The target is a cell wall galactomannoprotein from Verticillium, or possibly one domain of it: MQFKLLTIATAFAGLVAAQKSELTPQTVVKSIEAVTDLSQDANNILTDLSFNNVFSLIPKALSNIREIAGAVRTDITMIAEADTSKPFPADGQNQVCEVFRDFVRVHQALLNTIIGKSSFLSGTPFTAPITGVLRTIEGGVDKLAFGIIDLVPTCKKGLASDKKDLDASFKKTFEAL

The starting design is a 73-residue minibinder: DEPMRVPGLSRQEWIQFGIAVLKIFLRQVPNPSPSQTDIARRIIAALRRMVGRDNPLYRDFVRAAARVERRLQ

Modelled complex:
């Protein structure tokens, strides 16, 4: 506990948790990229899934998928609580717009892979855990979109379109499971 | 390769998973390779050690295993 160092910077260090509602573009980019990287790893594991490796790959896939849910709960919720009254500077908007588009692309790929591997996933003890994580990610996408849409007016229309496409992909995936 | 350490699964859920994998084998592996044959036999052996006659999944296991063993002949 370093209150002496933080008496002047207490509003900085201690109130940084309370000040997380004042986001930077870099924080948003980092949070989105962290979730995207985990989802890419899960997609890589599930793409290789077959009878030959189901017992070795399923624990890895579940671990990654649960990690995605954890990252959504911590990083994306922080974004959803942000003050959105002031848009980011133009460069920051472009960076956030770019990583959000990549986020959508990777998650659509993951959802399509889950559909393609549904014969390994539906009707098993993994169906419920995977569905639950997908519901968490779906909710996180909603929070993310609502949290950033007023911060990035330059891609507001594209962001809404990408979000709509991802919602459709979630619907298809739940129907396959 | 076969001893599964799947975090968050109970022993009974692990048994259910093993049986589900045997059923996947029956649906998707009509002409098993030697390595797939070995995997299927190892799964059956592991489940036989875990699924006693008083387990609610015993009959489902025995039926799935018999079907798999017939294909492996």

The site on the target is largely hydrophobic. Helices supply Val54, Phe55, Ile58, Pro59, Ser119, Phe120 and Phe126, while loops supply Phe51, Asn52 and the stretch from Ser122 to Pro125. The binder meets it with its first two helices and nearby loops.

All structures and binding outcomes here are computed predictions, not laboratory measurements. Each trial mutates the baseline, the best design so far, and is compared with it.

## Trial 1: Q36D

Gln36, in the binder's second helix, lies against the target's Phe51 and Asn52 and hydrogen-bonds to the latter. Is Q36D predicted to bind at least as well as the baseline?

No, it falls short, and no reliable bound arrangement emerges. Aspartate is shorter, charged and unable to donate a hydrogen bond, so it may be a poor substitute beside Asn52.

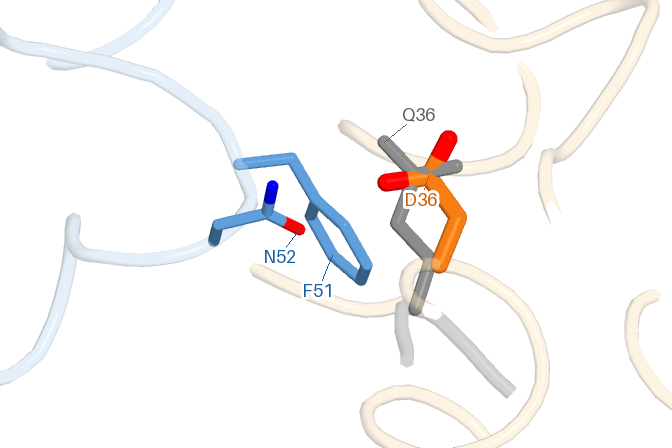
Q36D beside the target's Phe51 and Asn52, with the old side chain gray, the new one orange and target residues blue. Each close-up shows one of several predicted models, with close polar atoms joined by dashes; only those that persist from model to model count as bonds in the text.

## Trial 2: I39L

Ile39, also in the second helix, touches the target's Phe51 and Asn52. Would passing over I39L mean missing a better binder?

Yes, predicted binding improves, and I39L joins the baseline. Leu39 touches only Phe51, but elsewhere the binder's Glu13 reaches the target's Pro125, and its Gln16 hydrogen-bonds to the backbone of the target's Gly123. Leucine favors helices and branches farther from the backbone, which may help the binder settle.

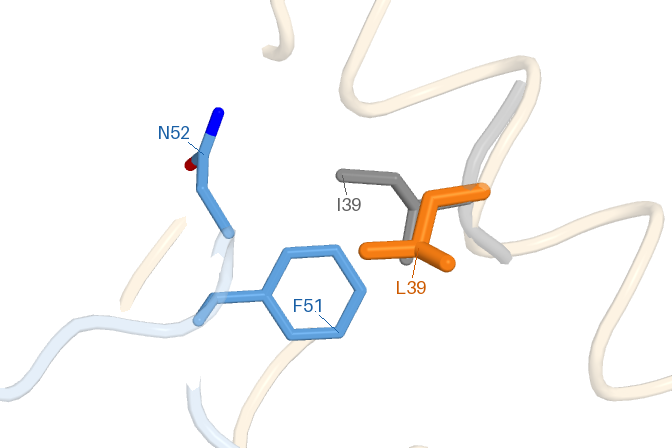
I39L with the target's Phe51 and Asn52.

## Trial 3: G18Q

Gly18, in the binder's first helix, only grazes the target's Phe55. How does G18Q affect predicted binding?

It improves greatly, and the mutation is carried forward. Gln18 rests against Phe55, although the binder's Phe17 loses touch with the target's Val54. The new side chain probably covers more of the aromatic ring, and replacing flexible glycine may also steady the helix.

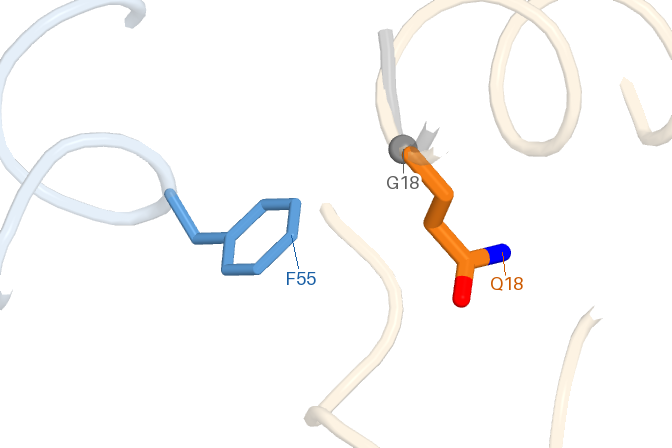
G18Q with the target's Phe55.

## Trial 4: V21A

Val21, in the first helix, contacts the target's Phe51, Val54 and Phe55. True or false: V21A is expected to cost some binding?

False. Predicted binding is about the same, and the baseline stays. Ala21 keeps only Phe55, but the binder's Phe17 now reaches Val54 and its Ile24 reaches Phe51. These neighbors appear to make up for the smaller side chain.

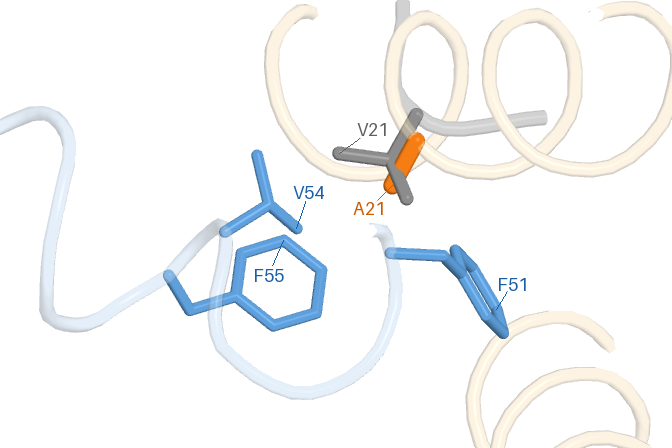
V21A with the target's Phe51, Val54 and Phe55.

## Trial 5: M4L

Met4 sits in the binder's opening loop, with no consistent target contact. Does M4L at least equal the baseline?

No, it is predicted to bind less well and is set aside. Leu4 has no lasting contact either, so the contacts do not explain the decline.

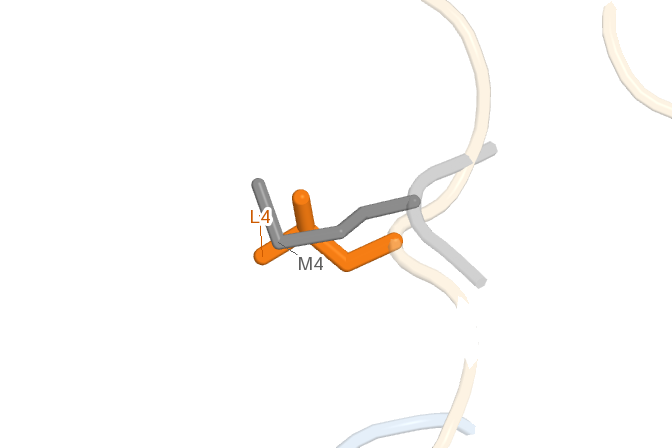
M4L, with no target residue near enough to draw.

## Trial 6: F25S

Phe25, in the first helix, leans on the target's Phe51. If we skipped F25S, would we overlook a stronger binder?

No, predicted binding drops sharply, and the binder has no dependable placement. Small, polar serine probably cannot replace the broad nonpolar surface that one phenyl ring offers another.

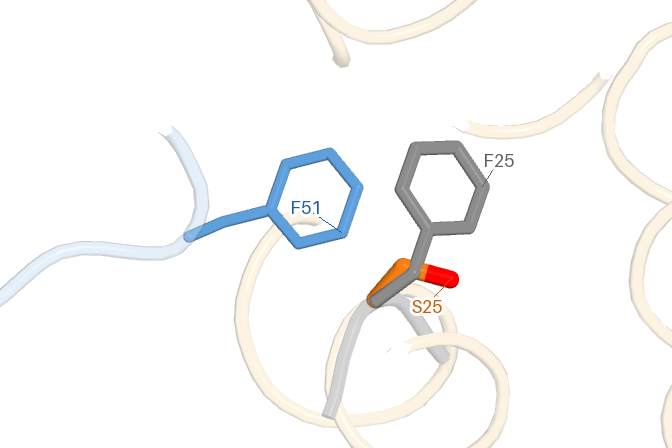
F25S overlaid beside the target's Phe51.

## Trial 7: I24L

Ile24, in the first helix, contacts the target's Phe120. What does I24L do to predicted binding?

It weakens it. The binder shifts, and Leu24 meets the target's Val54 and Pro125 instead. The binder's Leu9 and Ala20 lose the target's Pro125 and Thr124, respectively, and its Arg27 loses a hydrogen bond to the backbone of the target's Ser119. Since leucine and isoleucine are the same size, shape seems to matter here.

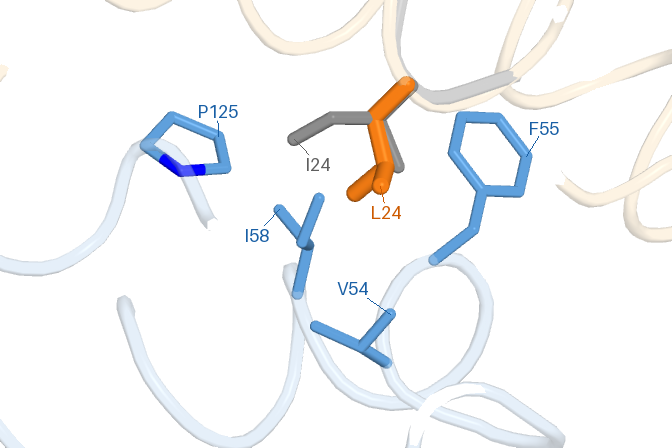
I24L overlaid among the target's Val54, Phe55, Ile58 and Pro125.

## Trial 8: R59D

The binder's Arg59, in its third helix, has no regular contact with the target. Is it true that R59D would sacrifice some binding?

No, predicted binding holds roughly level, and the baseline is unchanged. Asp59 also stays clear of the target, which probably explains why reversing the charge matters so little.

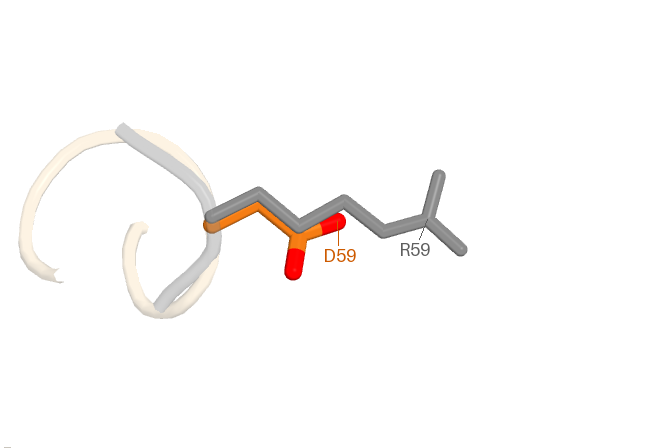
R59D, with no target residue in drawing range.

## Trial 9: V6T/A20R/L39Y

The binder's Val6, in the opening loop, touches the target's Pro59. Ala20 in the first helix touches the target's Thr124, and Leu39 touches its Phe51. Can V6T/A20R/L39Y match the baseline?

No, it falls far short in the prediction, with no trustworthy bound structure. Threonine adds polarity to a nonpolar contact, while arginine and tyrosine add bulk where room may be limited. Any of these could contribute, and the trial cannot separate them.

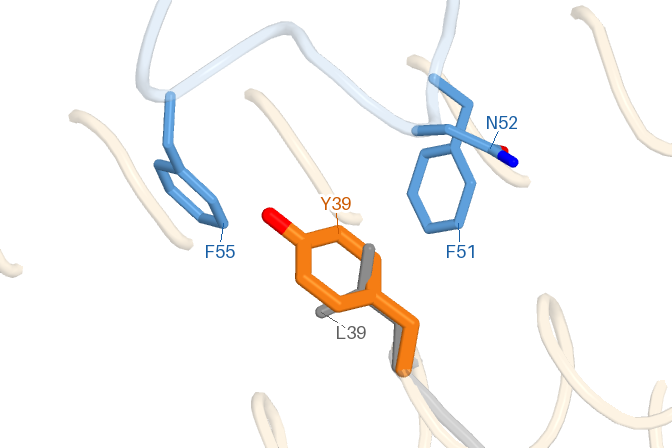
L39Y overlaid beside the target's Phe51, Asn52 and Phe55.

## Trial 10: F25Y

F25Y adds a hydroxyl to the binder's ring that lies against the target's Phe51. Would leaving it out mean losing a better binder?

No, predicted binding declines, even though Tyr25 still contacts Phe51. The hydroxyl may be awkward to accommodate in nonpolar surroundings. The loss is smaller than with serine, suggesting that the ring is valuable and works best without a polar group.

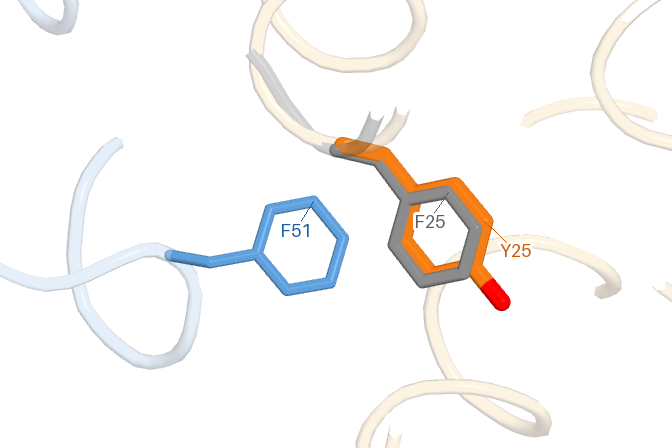
F25Y with the target's Phe51.

## Trial 11: I24Y

I24Y puts an aromatic ring in place of the binder's isoleucine beside the target's Phe120. How does predicted binding respond?

It is greatly impaired, and the binder adopts a different pose. Tyr24 hydrogen-bonds to the backbone of the target's Phe51 and touches Phe51, Val54, Thr124 and Pro125. The ring probably does not fit the original arrangement, and its new contacts do not amount to a better interface.

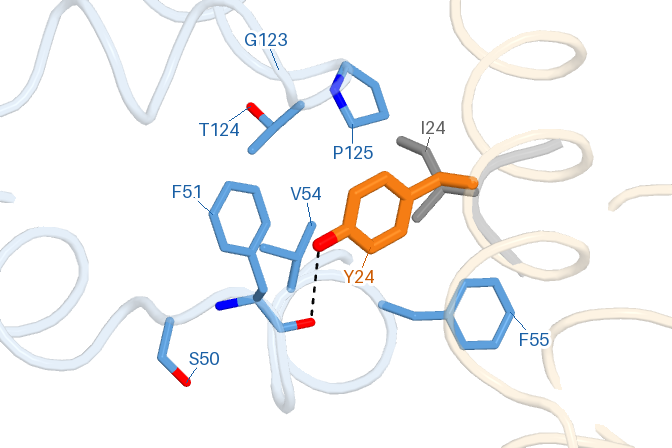
I24Y overlaid among target residues including Phe51, Val54, Thr124 and Pro125.

## Trial 12: W14M

Trp14, in the first helix, rests on the target's Phe55. True or false: W14M gives up some predicted binding?

False, it is essentially retained, and the baseline keeps tryptophan. Met14 still touches Phe55, and the binder's Met4 now does too. A flexible hydrophobic chain seems sufficient here, perhaps with that extra help.

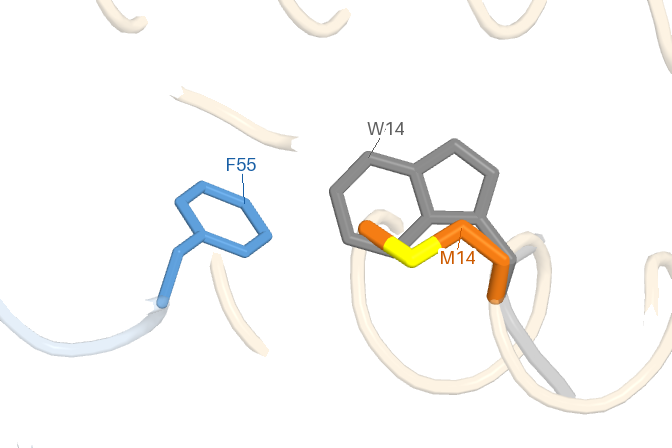
W14M with the target's Phe55.

## Trial 13: M4L/V21A/Q28H

The binder's Met4 has no stable target contact, while Val21 touches the target's Phe51, Val54 and Phe55. Gln28, in the first helix, hydrogen-bonds to the target's Ser119 and touches its Phe120. Does M4L/V21A/Q28H clear the bar set by the baseline?

Yes, it is predicted to surpass it, and all three mutations are carried forward. Leu4 remains off the target, Ala21 keeps only Phe55, and His28 preserves both of glutamine's interactions. The binder's Phe17 gains Val54, and its Ile24 gains Phe51 and Val54.

Alone, M4L is worse and V21A about neutral, so it is tempting to credit histidine, whose ring could suit Phe120. But Q28H is never tried alone, and the gain may depend on the combination.

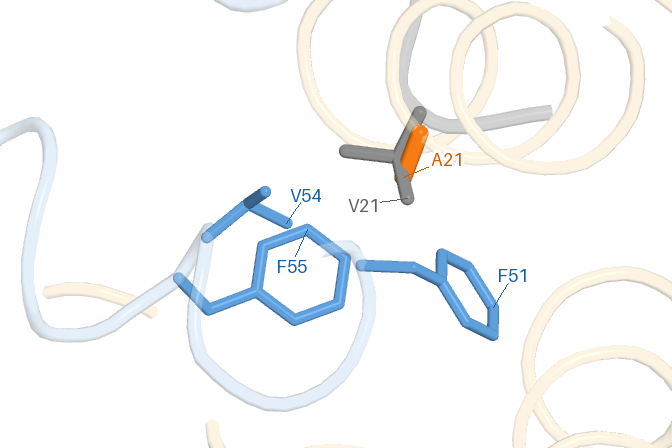
V21A with the target's Phe51, Val54 and Phe55.

## Trial 14: L39A

In this baseline, the binder's Leu39 touches the target's Phe51 and Asn52. Would discarding L39A mean discarding an improvement?

No, predicted binding falls steeply, and no convincing complex forms. Alanine favors helices too, but its methyl group probably leaves a gap beside Phe51 that leucine or isoleucine can fill.

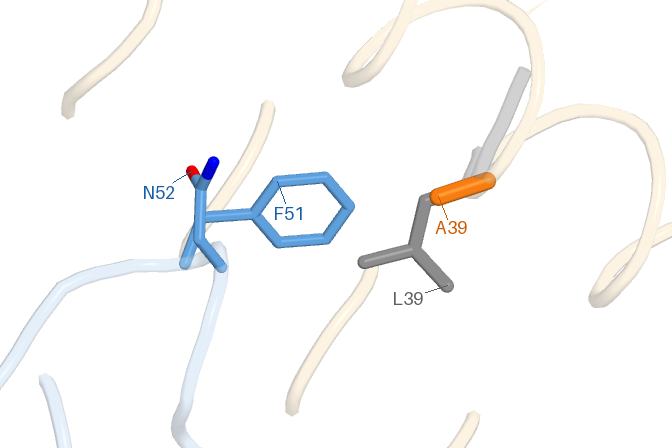
L39A overlaid beside the target's Phe51 and Asn52.

## Trial 15: A20E

The binder's Ala20 sits against Thr124 in a target loop. What is the predicted effect of A20E?

Binding is severely impaired, and the binder's position becomes uncertain. Glutamate may crowd the loop or bury a charge without a partner. The failed combination containing A20R is consistent with a need for a small residue, though it does not establish one.

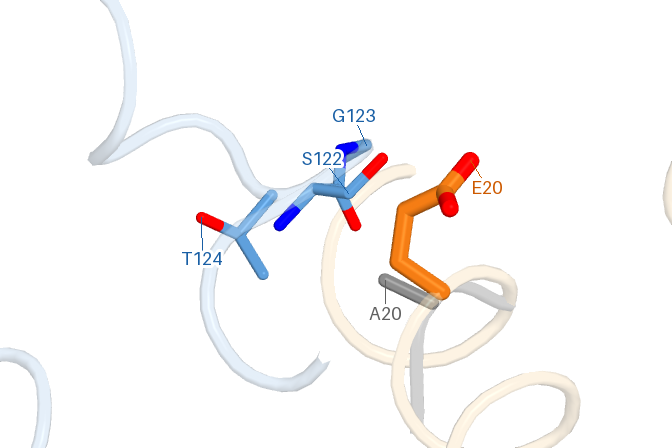
A20E overlaid beside the target's Ser122, Gly123 and Thr124.

## Trial 16: D60E

Asp60, in the binder's third helix, makes no persistent target contact. Is it true that D60E costs binding?

No, the prediction is about the same, and the baseline stands. Glu60 keeps the charge and remains off the interface. The binder's Arg27 stops packing against the target's Ser119, with little apparent consequence.

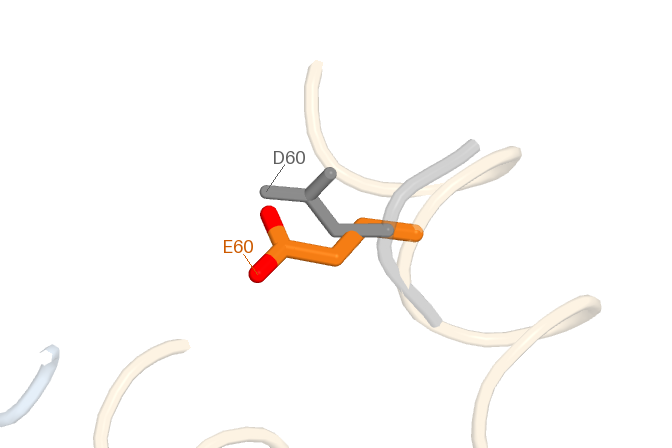
D60E, with no target residue close enough to show.

## Trial 17: E13Q/S33N/Q36D

The binder's Glu13, in the first helix, touches the target's Pro125, and Ser33, in a loop, has no steady partner. Gln36 touches the target's Phe51 and hydrogen-bonds to its Asn52. Is E13Q/S33N/Q36D at least as good as the baseline?

No, predicted binding is weaker, and the binder docks differently. Neither Gln13 nor Asn33 holds a target contact, and Asp36 lies against the target's Phe55, without the bond to Asn52. Q36D is a plausible cause because it also hurts alone, but the other mutations may contribute.

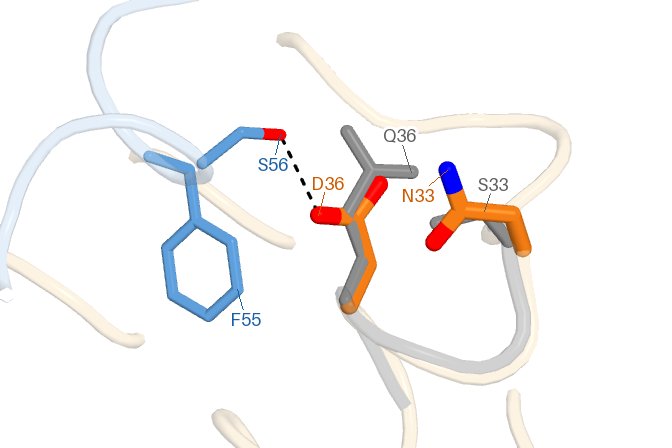
Q36D and S33N overlaid, with the target's Phe55 and Ser56.

## Trial 18: Q73N

Gln73, at the binder's C-terminus, has no sustained contact with the target. Would omitting Q73N mean missing a better binder?

No, it is predicted to bind about as well, and it is not adopted. Asn73 likewise has no partner, so shortening this side chain probably leaves the interface alone.

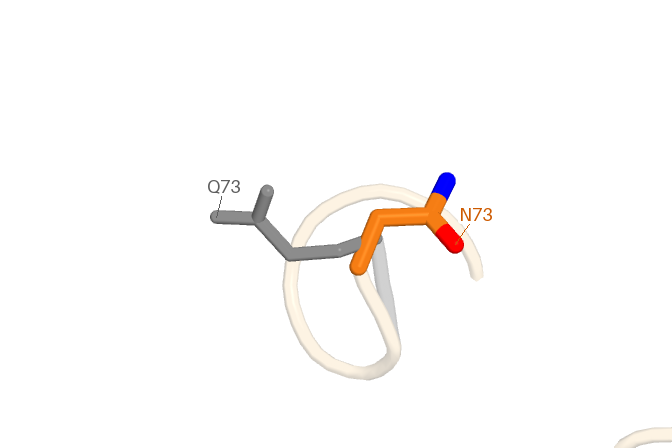
Q73N, with no target residue near enough to appear.

## What this target wants

The best design comes from trial 13 and carries M4L/G18Q/V21A/Q28H/I39L. It is predicted to bind far better than the start, with a confidently modelled interface.

Its sequence is: DEPLRVPGLSRQEWIQFQIAALKIFLRHVPNPSPSQTDLARRIIAALRRMVGRDNPLYRDFVRAAARVERRLQ

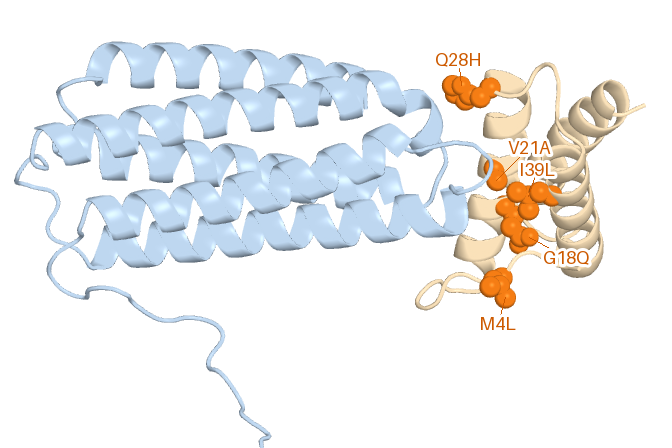
The final complex, with the target pale blue, the binder pale orange and side chains that differ from the start as orange spheres.

The predictions favor nonpolar cover for the target's Phe51 and Phe55. Against Phe51, the binder does best with phenylalanine at 25 and leucine at 39. Against Phe55, glutamine at 18 is much preferred to glycine, while 14 accepts tryptophan or methionine and 21 accepts valine or alanine. The binder's Phe17 spans both halves of the site, from the target's Phe55 to its Phe126, though no trial tests it.

Near the target's Phe120 and Thr124, the predictions favor isoleucine at binder position 24 and alanine at 20. Polar residues complete the interface: the binder's Gln36 hydrogen-bonds to the target's Asn52, Arg27 and His28 to its Ser119, and Gln16 to the backbone of its Gly123 and Thr124.

The changes predicted to hurt, and so to avoid, include glutamate at binder position 20, leucine or tyrosine at 24, serine or tyrosine at 25, aspartate at 36 and alanine at 39. The substitutions tried at 59, 60 and 73, away from the interface, make little predicted difference.